User: Which surface of this bacterial Immunity protein 63 domain-containing protein does the nanobody cover?

Target: MARKIDAPIEFLPAIGRSPYDAEPHVEIRNGELFYVVVERGKEIRRDKAVDLDDLLYLIFKTITFDMACRYLIRLGTDSTDQRSIIFSKQEELLGILNEEWKLLVQVEHAEV

Starting nanobody: EVQLVESGGGLVQAGGSLRLSCVASGIDVYFSILAWYRQPPGNERDWVATITFSGTDYADSVKGRFTVSRDNAKNTLYLQMNSLEPEDTATYYCWDFFRGIWGQGTLVTVSS

Predicted starting complex, target first:
């Protein structure tokens, strides 16, 4: 999956507790899946995933958002609609991985 | 309060190397979208490089010569500049995308 959108494999979240305070990771707890982000030793984000596909969606939604921001910065545009550019690029990247994920994130973007 | 403080600039001969540092406070560099920009004398600021959780990106003019990196323990962003050319002469700034915050800059002068 990461190779389809040229995402570096080393930035995929670790399974279990992260050995670094700032890296995202995956936790399995009482049969439930969580995507967890720790910053400076403090947990700042915890998303419950209902199954593996949902967990992968949460992971790649985060990765593709970050890639979309890098894309915007590389363009060097002074566009007044930076959010639209980021959202459109993120949707494109997710769609390469999974068309249903593209549709899901498009709904989330429309609710903003 | 979020602050970015650049250092490491100076005078260097063409073909030489410098490493710039940007020490951050009030943010976590690992989860930030951070970039280097430069402003040649009498010109606009130009994008140089971006580093995020998911990867790095470079302007074509510096690709292969410059490397952006970070040290999460020191909360510091770096720009390693090799094979410097007189056209690299500029004030170099680090920048935080989400907060729109600039450092004060560090001057790099490359003599022929």
């Amino acid at each position: 999956m990461a190779r389809k959108i040229d995402a570096p494999i080393e930035f995929l979240p670790a399974i279990g507790r992260s050995p670094y305070d700032a890296e995202p990771h995956v936790e399995i707890r009482n049969g439930e899946l969580f995507y967890v982000v720790v910053e400076r030793g403090k947990e700042i984000r915890r998303d419950k995933a209902v199954d593996l596909d949902d967990l992968l969606y949460l992971i790649f939604k985060t990765i593709t958002f970050d890639m979309a921001c890098r894309y915007l910065i590389r363009l060097g545009t002074d566009s007044t609609d930076q959010r639209s550019i980021i959202f459109s690029k993120q949707e494109e990247l997710l769609g390469i991985l999974n068309e249903e994920w593209k549709l899901l994130v498009q709904v989330e973007h429309a609710e903003v | 309060e979020v602050q970015l403080v650049e250092s490491g600039g100076g005078l260097v001969q063409a073909g030489g190397s410098l490493r710039l540092s940007c020490v951050a406070s009030g943010i976590d560099v690992y989860f930030s979208i951070l970039a280097w920009y430069r402003q040649p004398p009498g010109n606009e600021r130009d994008w140089v490089a971006t580093i995020t959780f998911s990867g790095t990106d470079y302007a074509d003019s510096v690709k292969g010569r410059f490397t952006v990196s970070r040290d999460n323990a020191k909360n510091t962003l770096y720009l390693q500049m090799n094979s410097l050319e007189p056209e690299d002469t500029a004030t170099y700034y680090c920048w935080d995308f989400f907060r729109g915050i600039w450092g004060q800059g560090t001057l790099v002068t490359v003599s022929s």

Model: It covers a helical face, including target Asp66, Arg70, Ile73 and Arg74, mainly with CDR2, CDR3 and framework residues. CDR1 lies against the neighboring target residues Ala22 to Pro24, Glu39 and Arg40. Numbering is sequential along each chain, without an antibody scheme. All complexes here are modeled, so the outcomes are predictions rather than measurements. Each round changes the parent, the best binder so far.

User: If I introduce tyrosine in place of Ser54, does binding go down?

Model: Yes, predicted binding drops sharply. In CDR2, Ser54 hydrogen-bonds to target Asp66 and Arg70. The variant has no reliable pose, but a large ring probably cannot fit where that small hydroxyl sits.

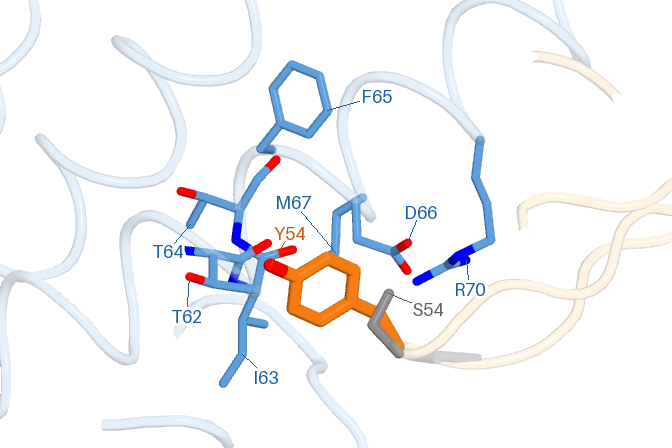
Tyrosine in place of Ser54, overlaid on the parent's pose near target Asp66 and Arg70, with the old side chain gray, the new orange and the target blue. In every panel, a dashed line is a polar contact in that particular model; the text counts only contacts that most of the models share.

User: Is binding preserved, improved or reduced with valine in place of Phe31 and phenylalanine in place of Ser54?

Model: Reduced, the models predict, and the pose becomes uncertain. CDR1's Phe31 rests against target Ala22 to Pro24, Val37 and Glu39. Valine offers less surface, while phenylalanine removes Ser54's hydroxyl. Either could be responsible.

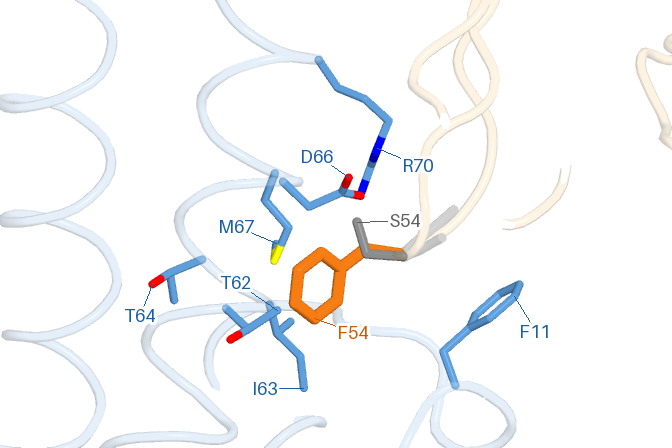
Phenylalanine in place of Ser54, overlaid on the parent's pose near target Asp66 and Arg70.

User: Is proline in place of Gly26, with leucine in place of Asp28, a downgrade?

Model: Yes, a predicted downgrade. In CDR1, Gly26 has no lasting target contact, while Asp28 touches target Arg40 and the similarly charged Glu39. Leucine should relieve that repulsion, yet no dependable pose emerges. Proline may distort the loop, though its effect is not isolated.

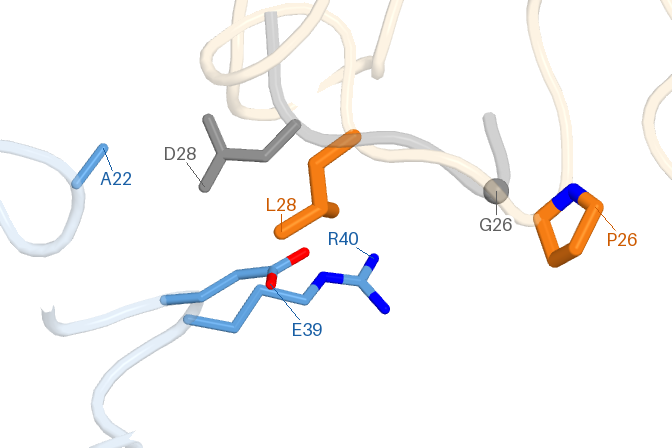
Proline in place of Gly26 and leucine in place of Asp28, near target Glu39 and Arg40.

User: Should proline in place of Ser54 be avoided?

Model: Yes, modeled binding drops, with no clear placement. Ser54 bonds to target Asp66 through both side chain and backbone. Proline has neither a hydroxyl nor a backbone NH, which plausibly undoes that grip.

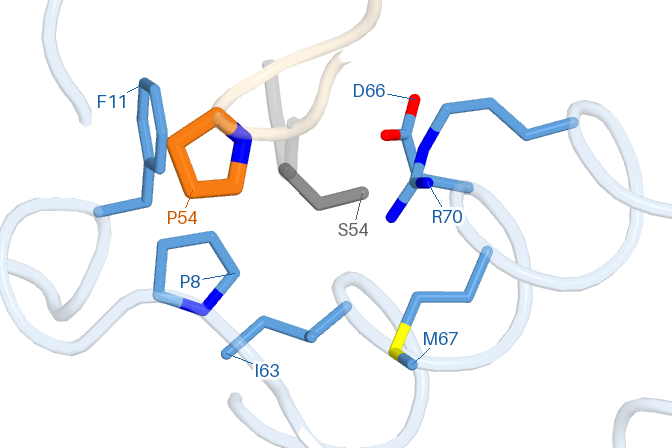
Proline in place of Ser54, overlaid on the parent's pose near target Asp66 and Arg70.

User: Does proline in place of Tyr58 reduce affinity?

Model: Yes, predicted affinity falls steeply. This CDR2 residue makes a backbone hydrogen bond to target Arg74. The variant's pose is unresolved, but proline may bend the backbone out of its bonding geometry.

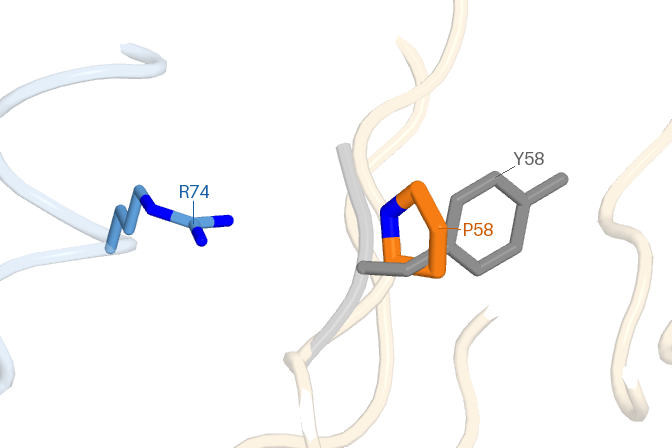
Proline in place of Tyr58, overlaid on the parent's pose near target Arg74.

User: I only have budget for improvements. Does arginine in place of Tyr30 qualify?

Model: It doesn't; computed binding goes down. CDR1's Tyr30 lies against target Ala22 and Glu23. Arginine might seem a good partner for glutamate, but no convincing pose results, suggesting that charge cannot substitute for tyrosine here.

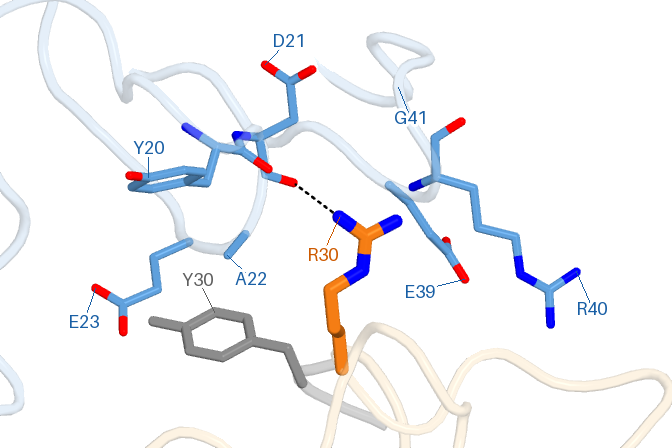
Arginine in place of Tyr30, near target Ala22 and Glu23.

User: If I introduce tyrosine in place of Asp28 and phenylalanine in place of Ser54, does binding go down?

Model: Yes, it is predicted to drop, and the placement is doubtful. Tyrosine removes the negative charge near target Glu39, but phenylalanine again sacrifices the side-chain bonds to target Asp66 and Arg70. That loss is my suspect, though the changes are inseparable here.

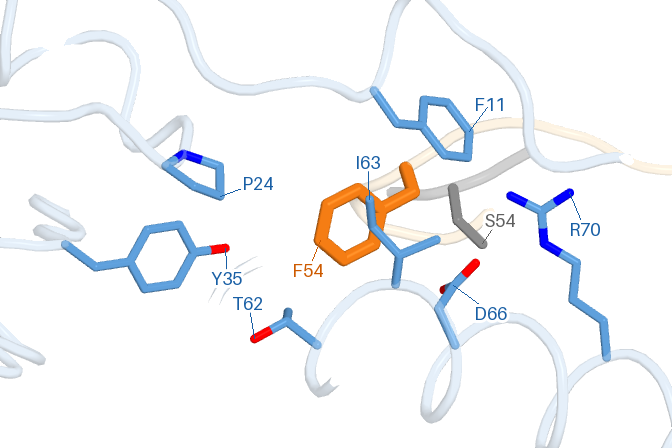
Phenylalanine in place of Ser54, near target Phe11, Asp66 and Arg70.

User: How does binding fare with glutamine in place of Thr52 and lysine in place of Ser54?

Model: It is reduced in the models. Like Ser54, CDR2's Thr52 hydrogen-bonds to target Asp66 and Arg70. Both replacements are polar but longer and may overshoot those partners, though no trustworthy pose confirms this.

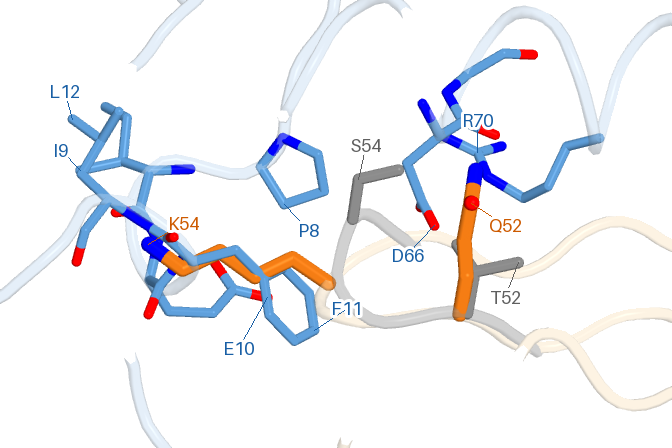
Glutamine in place of Thr52 and lysine in place of Ser54, overlaid on the parent's pose near target Asp66 and Arg70.

User: Should arginine in place of Ser54 count as a downgrade?

Model: Yes, a computed downgrade, without a settled pose. Serine's hydroxyl can donate to target Asp66 and accept from target Arg70. Arginine could pair with the first, but is much longer and would probably repel the second.

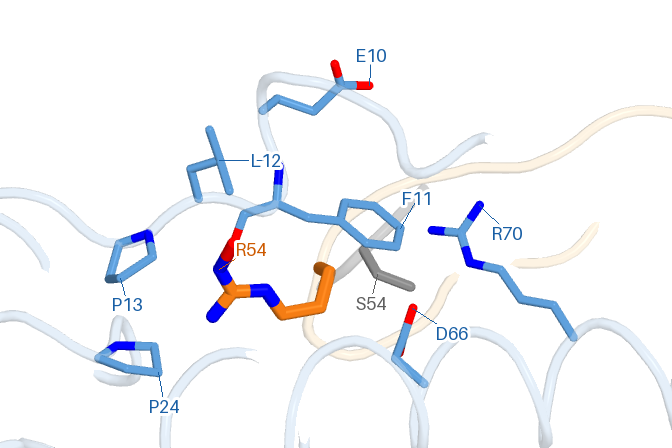
Arginine in place of Ser54, near target Phe11, Asp66 and Arg70.

User: Should I avoid leucine in place of Tyr30 together with lysine in place of Phe31?

Model: Yes, predicted binding drops heavily, and the binder cannot be placed reliably. Both rings covering target Ala22 and Glu23 disappear. Their lost packing is a likely cause, with each one's share unknown.

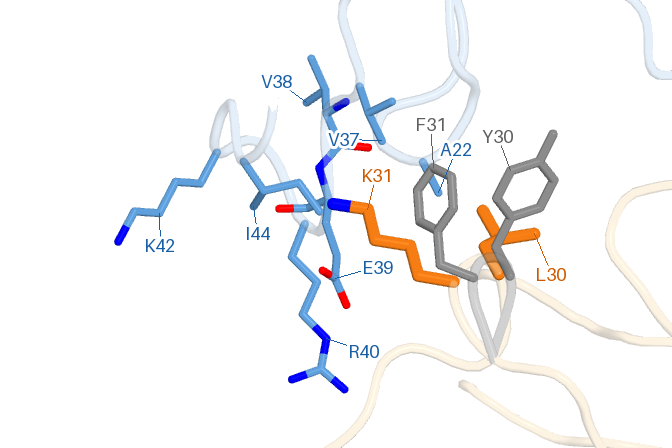
Leucine in place of Tyr30 and lysine in place of Phe31, overlaid on the parent's pose near target Ala22 and Glu39.

User: Does methionine in place of Phe98 reduce affinity?

Model: No, predicted affinity increases, and this becomes the parent. In CDR3, methionine touches target Phe65, as phenylalanine does. The binder's Arg99 gains a salt bridge to target Glu39, while its Tyr30 and Phe31 lose target Ala22 and Val37, respectively. A more flexible side chain may let the loops resettle.

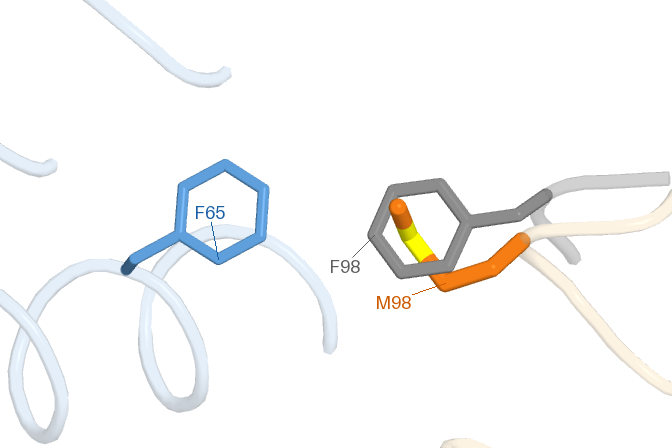
Methionine in place of Phe98, beside target Phe65.

User: Does phenylalanine in place of Tyr30 earn a place in my budget?

Model: It doesn't; modeled binding goes far down, with no credible pose. Only a hydroxyl is removed, and in this parent Tyr30 merely grazes target Glu23. The contacts do not explain so large a loss.

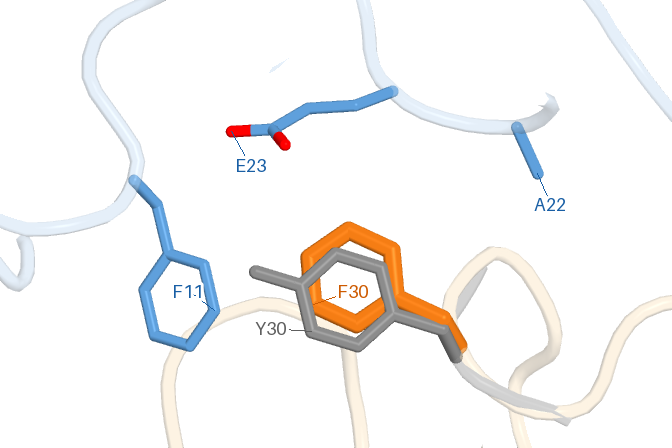
Phenylalanine in place of Tyr30, overlaid on the parent's pose near target Phe11 and Glu23.

User: If I put isoleucine in place of Thr52, does binding go down?

Model: Yes, predicted binding plunges and the pose is unclear. Isoleucine keeps threonine's branching but lacks the hydroxyl for bonding to target Asp66 and Arg70. It probably leaves those charges against a greasy surface.

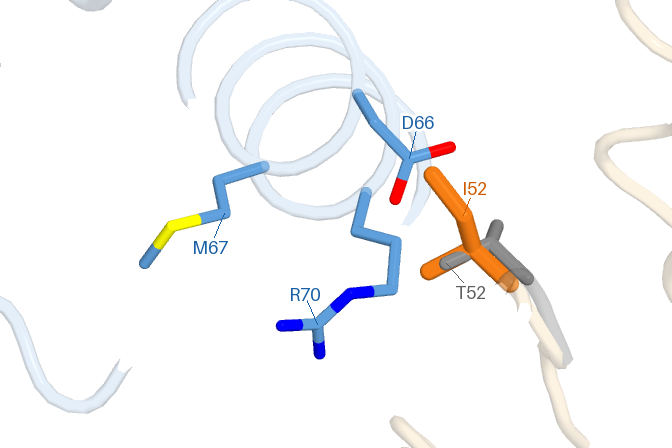
Isoleucine in place of Thr52, overlaid on the parent's pose near target Asp66 and Arg70.

User: Is binding preserved, improved or reduced with proline in place of Thr52 and histidine in place of Phe97?

Model: Greatly reduced, by prediction, with no firm pose. Proline removes the hydroxyl at 52. CDR3's Phe97 sits on target Cys69, Leu72, Ile73 and Ile86, a hydrophobic patch that polar histidine probably suits less well. Both may contribute.

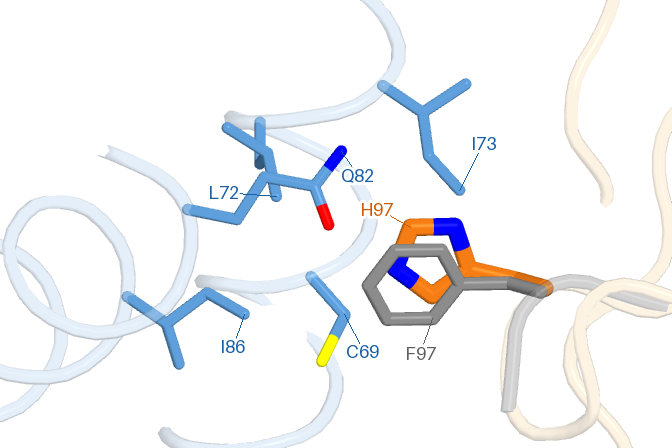
Histidine in place of Phe97, overlaid on the parent's pose near target Cys69, Leu72, Ile73 and Ile86.

User: Is serine in place of Thr52, with threonine in place of Ser54, a downgrade?

Model: No, a large predicted upgrade, and the new parent. Both residues keep hydrogen bonds to target Asp66 and Arg70. Ser52 gives up packing against Asp66, while Thr54 nestles against it and target Ile63 and Met67. The binder's Ile33 also reaches target Asp66, and its Ile27 backbone bonds to target Arg40. Moving a methyl group while keeping both hydroxyls seems to improve the fit, but the credit belongs to the pair.

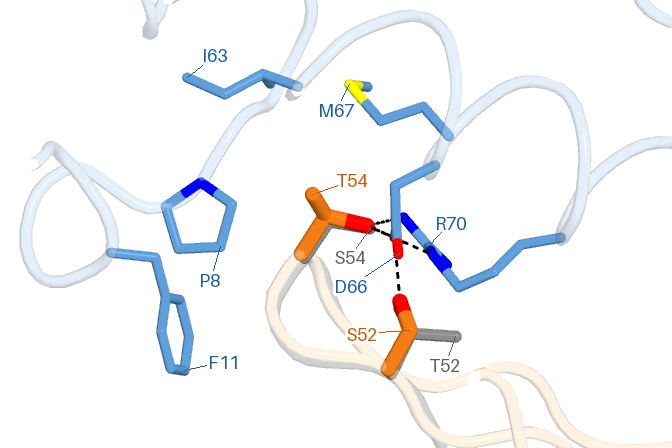
Serine in place of Thr52 and threonine in place of Ser54, near target Ile63, Asp66, Met67 and Arg70.

User: Should arginine in place of Met98 be avoided?

Model: No, it boosts predicted binding and is carried forward. Met98 now only brushes target Phe65, arginine has no lasting target contact, and the binder's Phe97 loses target Ile86. The contacts leave this gain unexplained.

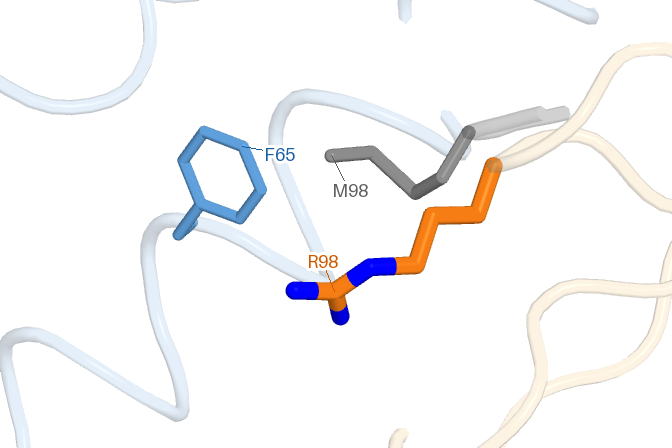
Arginine in place of Met98, near target Phe65.

User: Do glycine in place of Asp28 and valine in place of Phe31 reduce affinity?

Model: No, computed affinity seems steady, so the parent stays. Asp28 here touches target Ala22 and bonds to target Arg40's backbone; glycine instead makes a backbone bond to target Glu39. Valine keeps target Ala22 and trades Glu23 and Pro24 for Glu39, while the binder's Tyr30 regains Ala22. The new contacts appear to offset the losses.

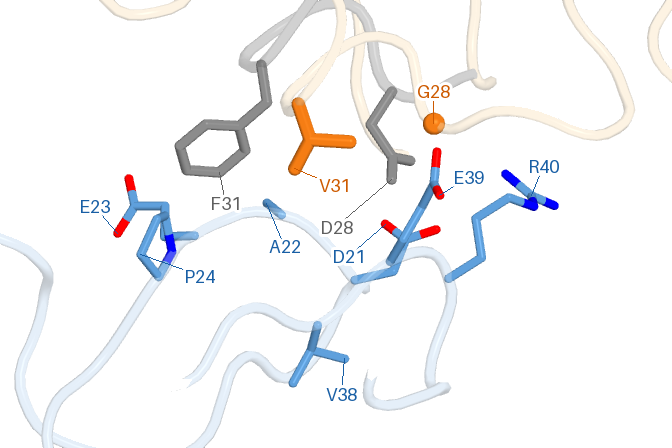
Glycine in place of Asp28 and valine in place of Phe31, near target Ala22, Glu39 and Arg40.

User: Does aspartate in place of Gly55, with methionine in place of Tyr58, qualify for my budget?

Model: It doesn't; predicted binding is flat, and neither is kept. These CDR2 positions only skim target Arg70 and Arg74 in the parent. Asp55 now touches target Pro8, and Met58's backbone bonds to Arg74. The binder's Thr54 gains a backbone bond to target Asp66 but loses target Met67, its Ile33 leaves Asp66, and its Asp57 loses a salt bridge to Arg70. These shifts may cancel.

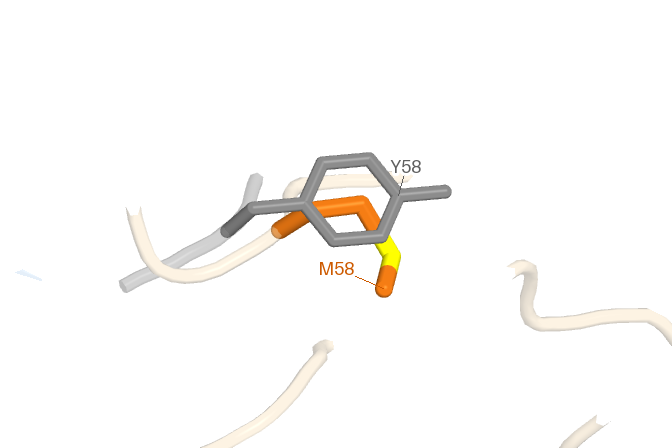
Methionine in place of Tyr58, with no target residue near enough to draw.

User: Which design comes out best?

Model: The one with serine in place of Thr52, threonine in place of Ser54 and arginine in place of Phe98. It is predicted to bind far better than the start, with moderate confidence in its interface.

Its sequence: EVQLVESGGGLVQAGGSLRLSCVASGIDVYFSILAWYRQPPGNERDWVATISFTGTDYADSVKGRFTVSRDNAKNTLYLQMNSLEPEDTATYYCWDFRRGIWGQGTLVTVSS

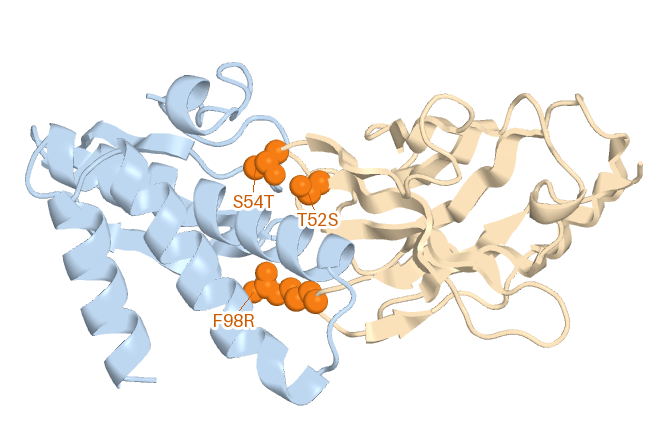
The final complex, with the target pale blue, the binder pale orange and the changed side chains as orange spheres.

User: What does this target want from a binder?

Model: The predictions favor small hydroxyl side chains at binder positions 52 and 54, best as serine and threonine, bridging target Asp66 and Arg70. The binder's Asp57 adds salt bridges to target Arg70 and Arg74. Its Trp47, Trp95 and Phe97 cover the hydrophobic patch around target Ile73, although none is varied alone. Binder position 30 prefers tyrosine, and 98 does better with methionine or arginine than phenylalanine. Positions 28, 31, 55 and 58 tolerate some paired changes without gain. The models disfavor proline at 58, and rings, long side chains or loss of the hydroxyl at 52 and 54.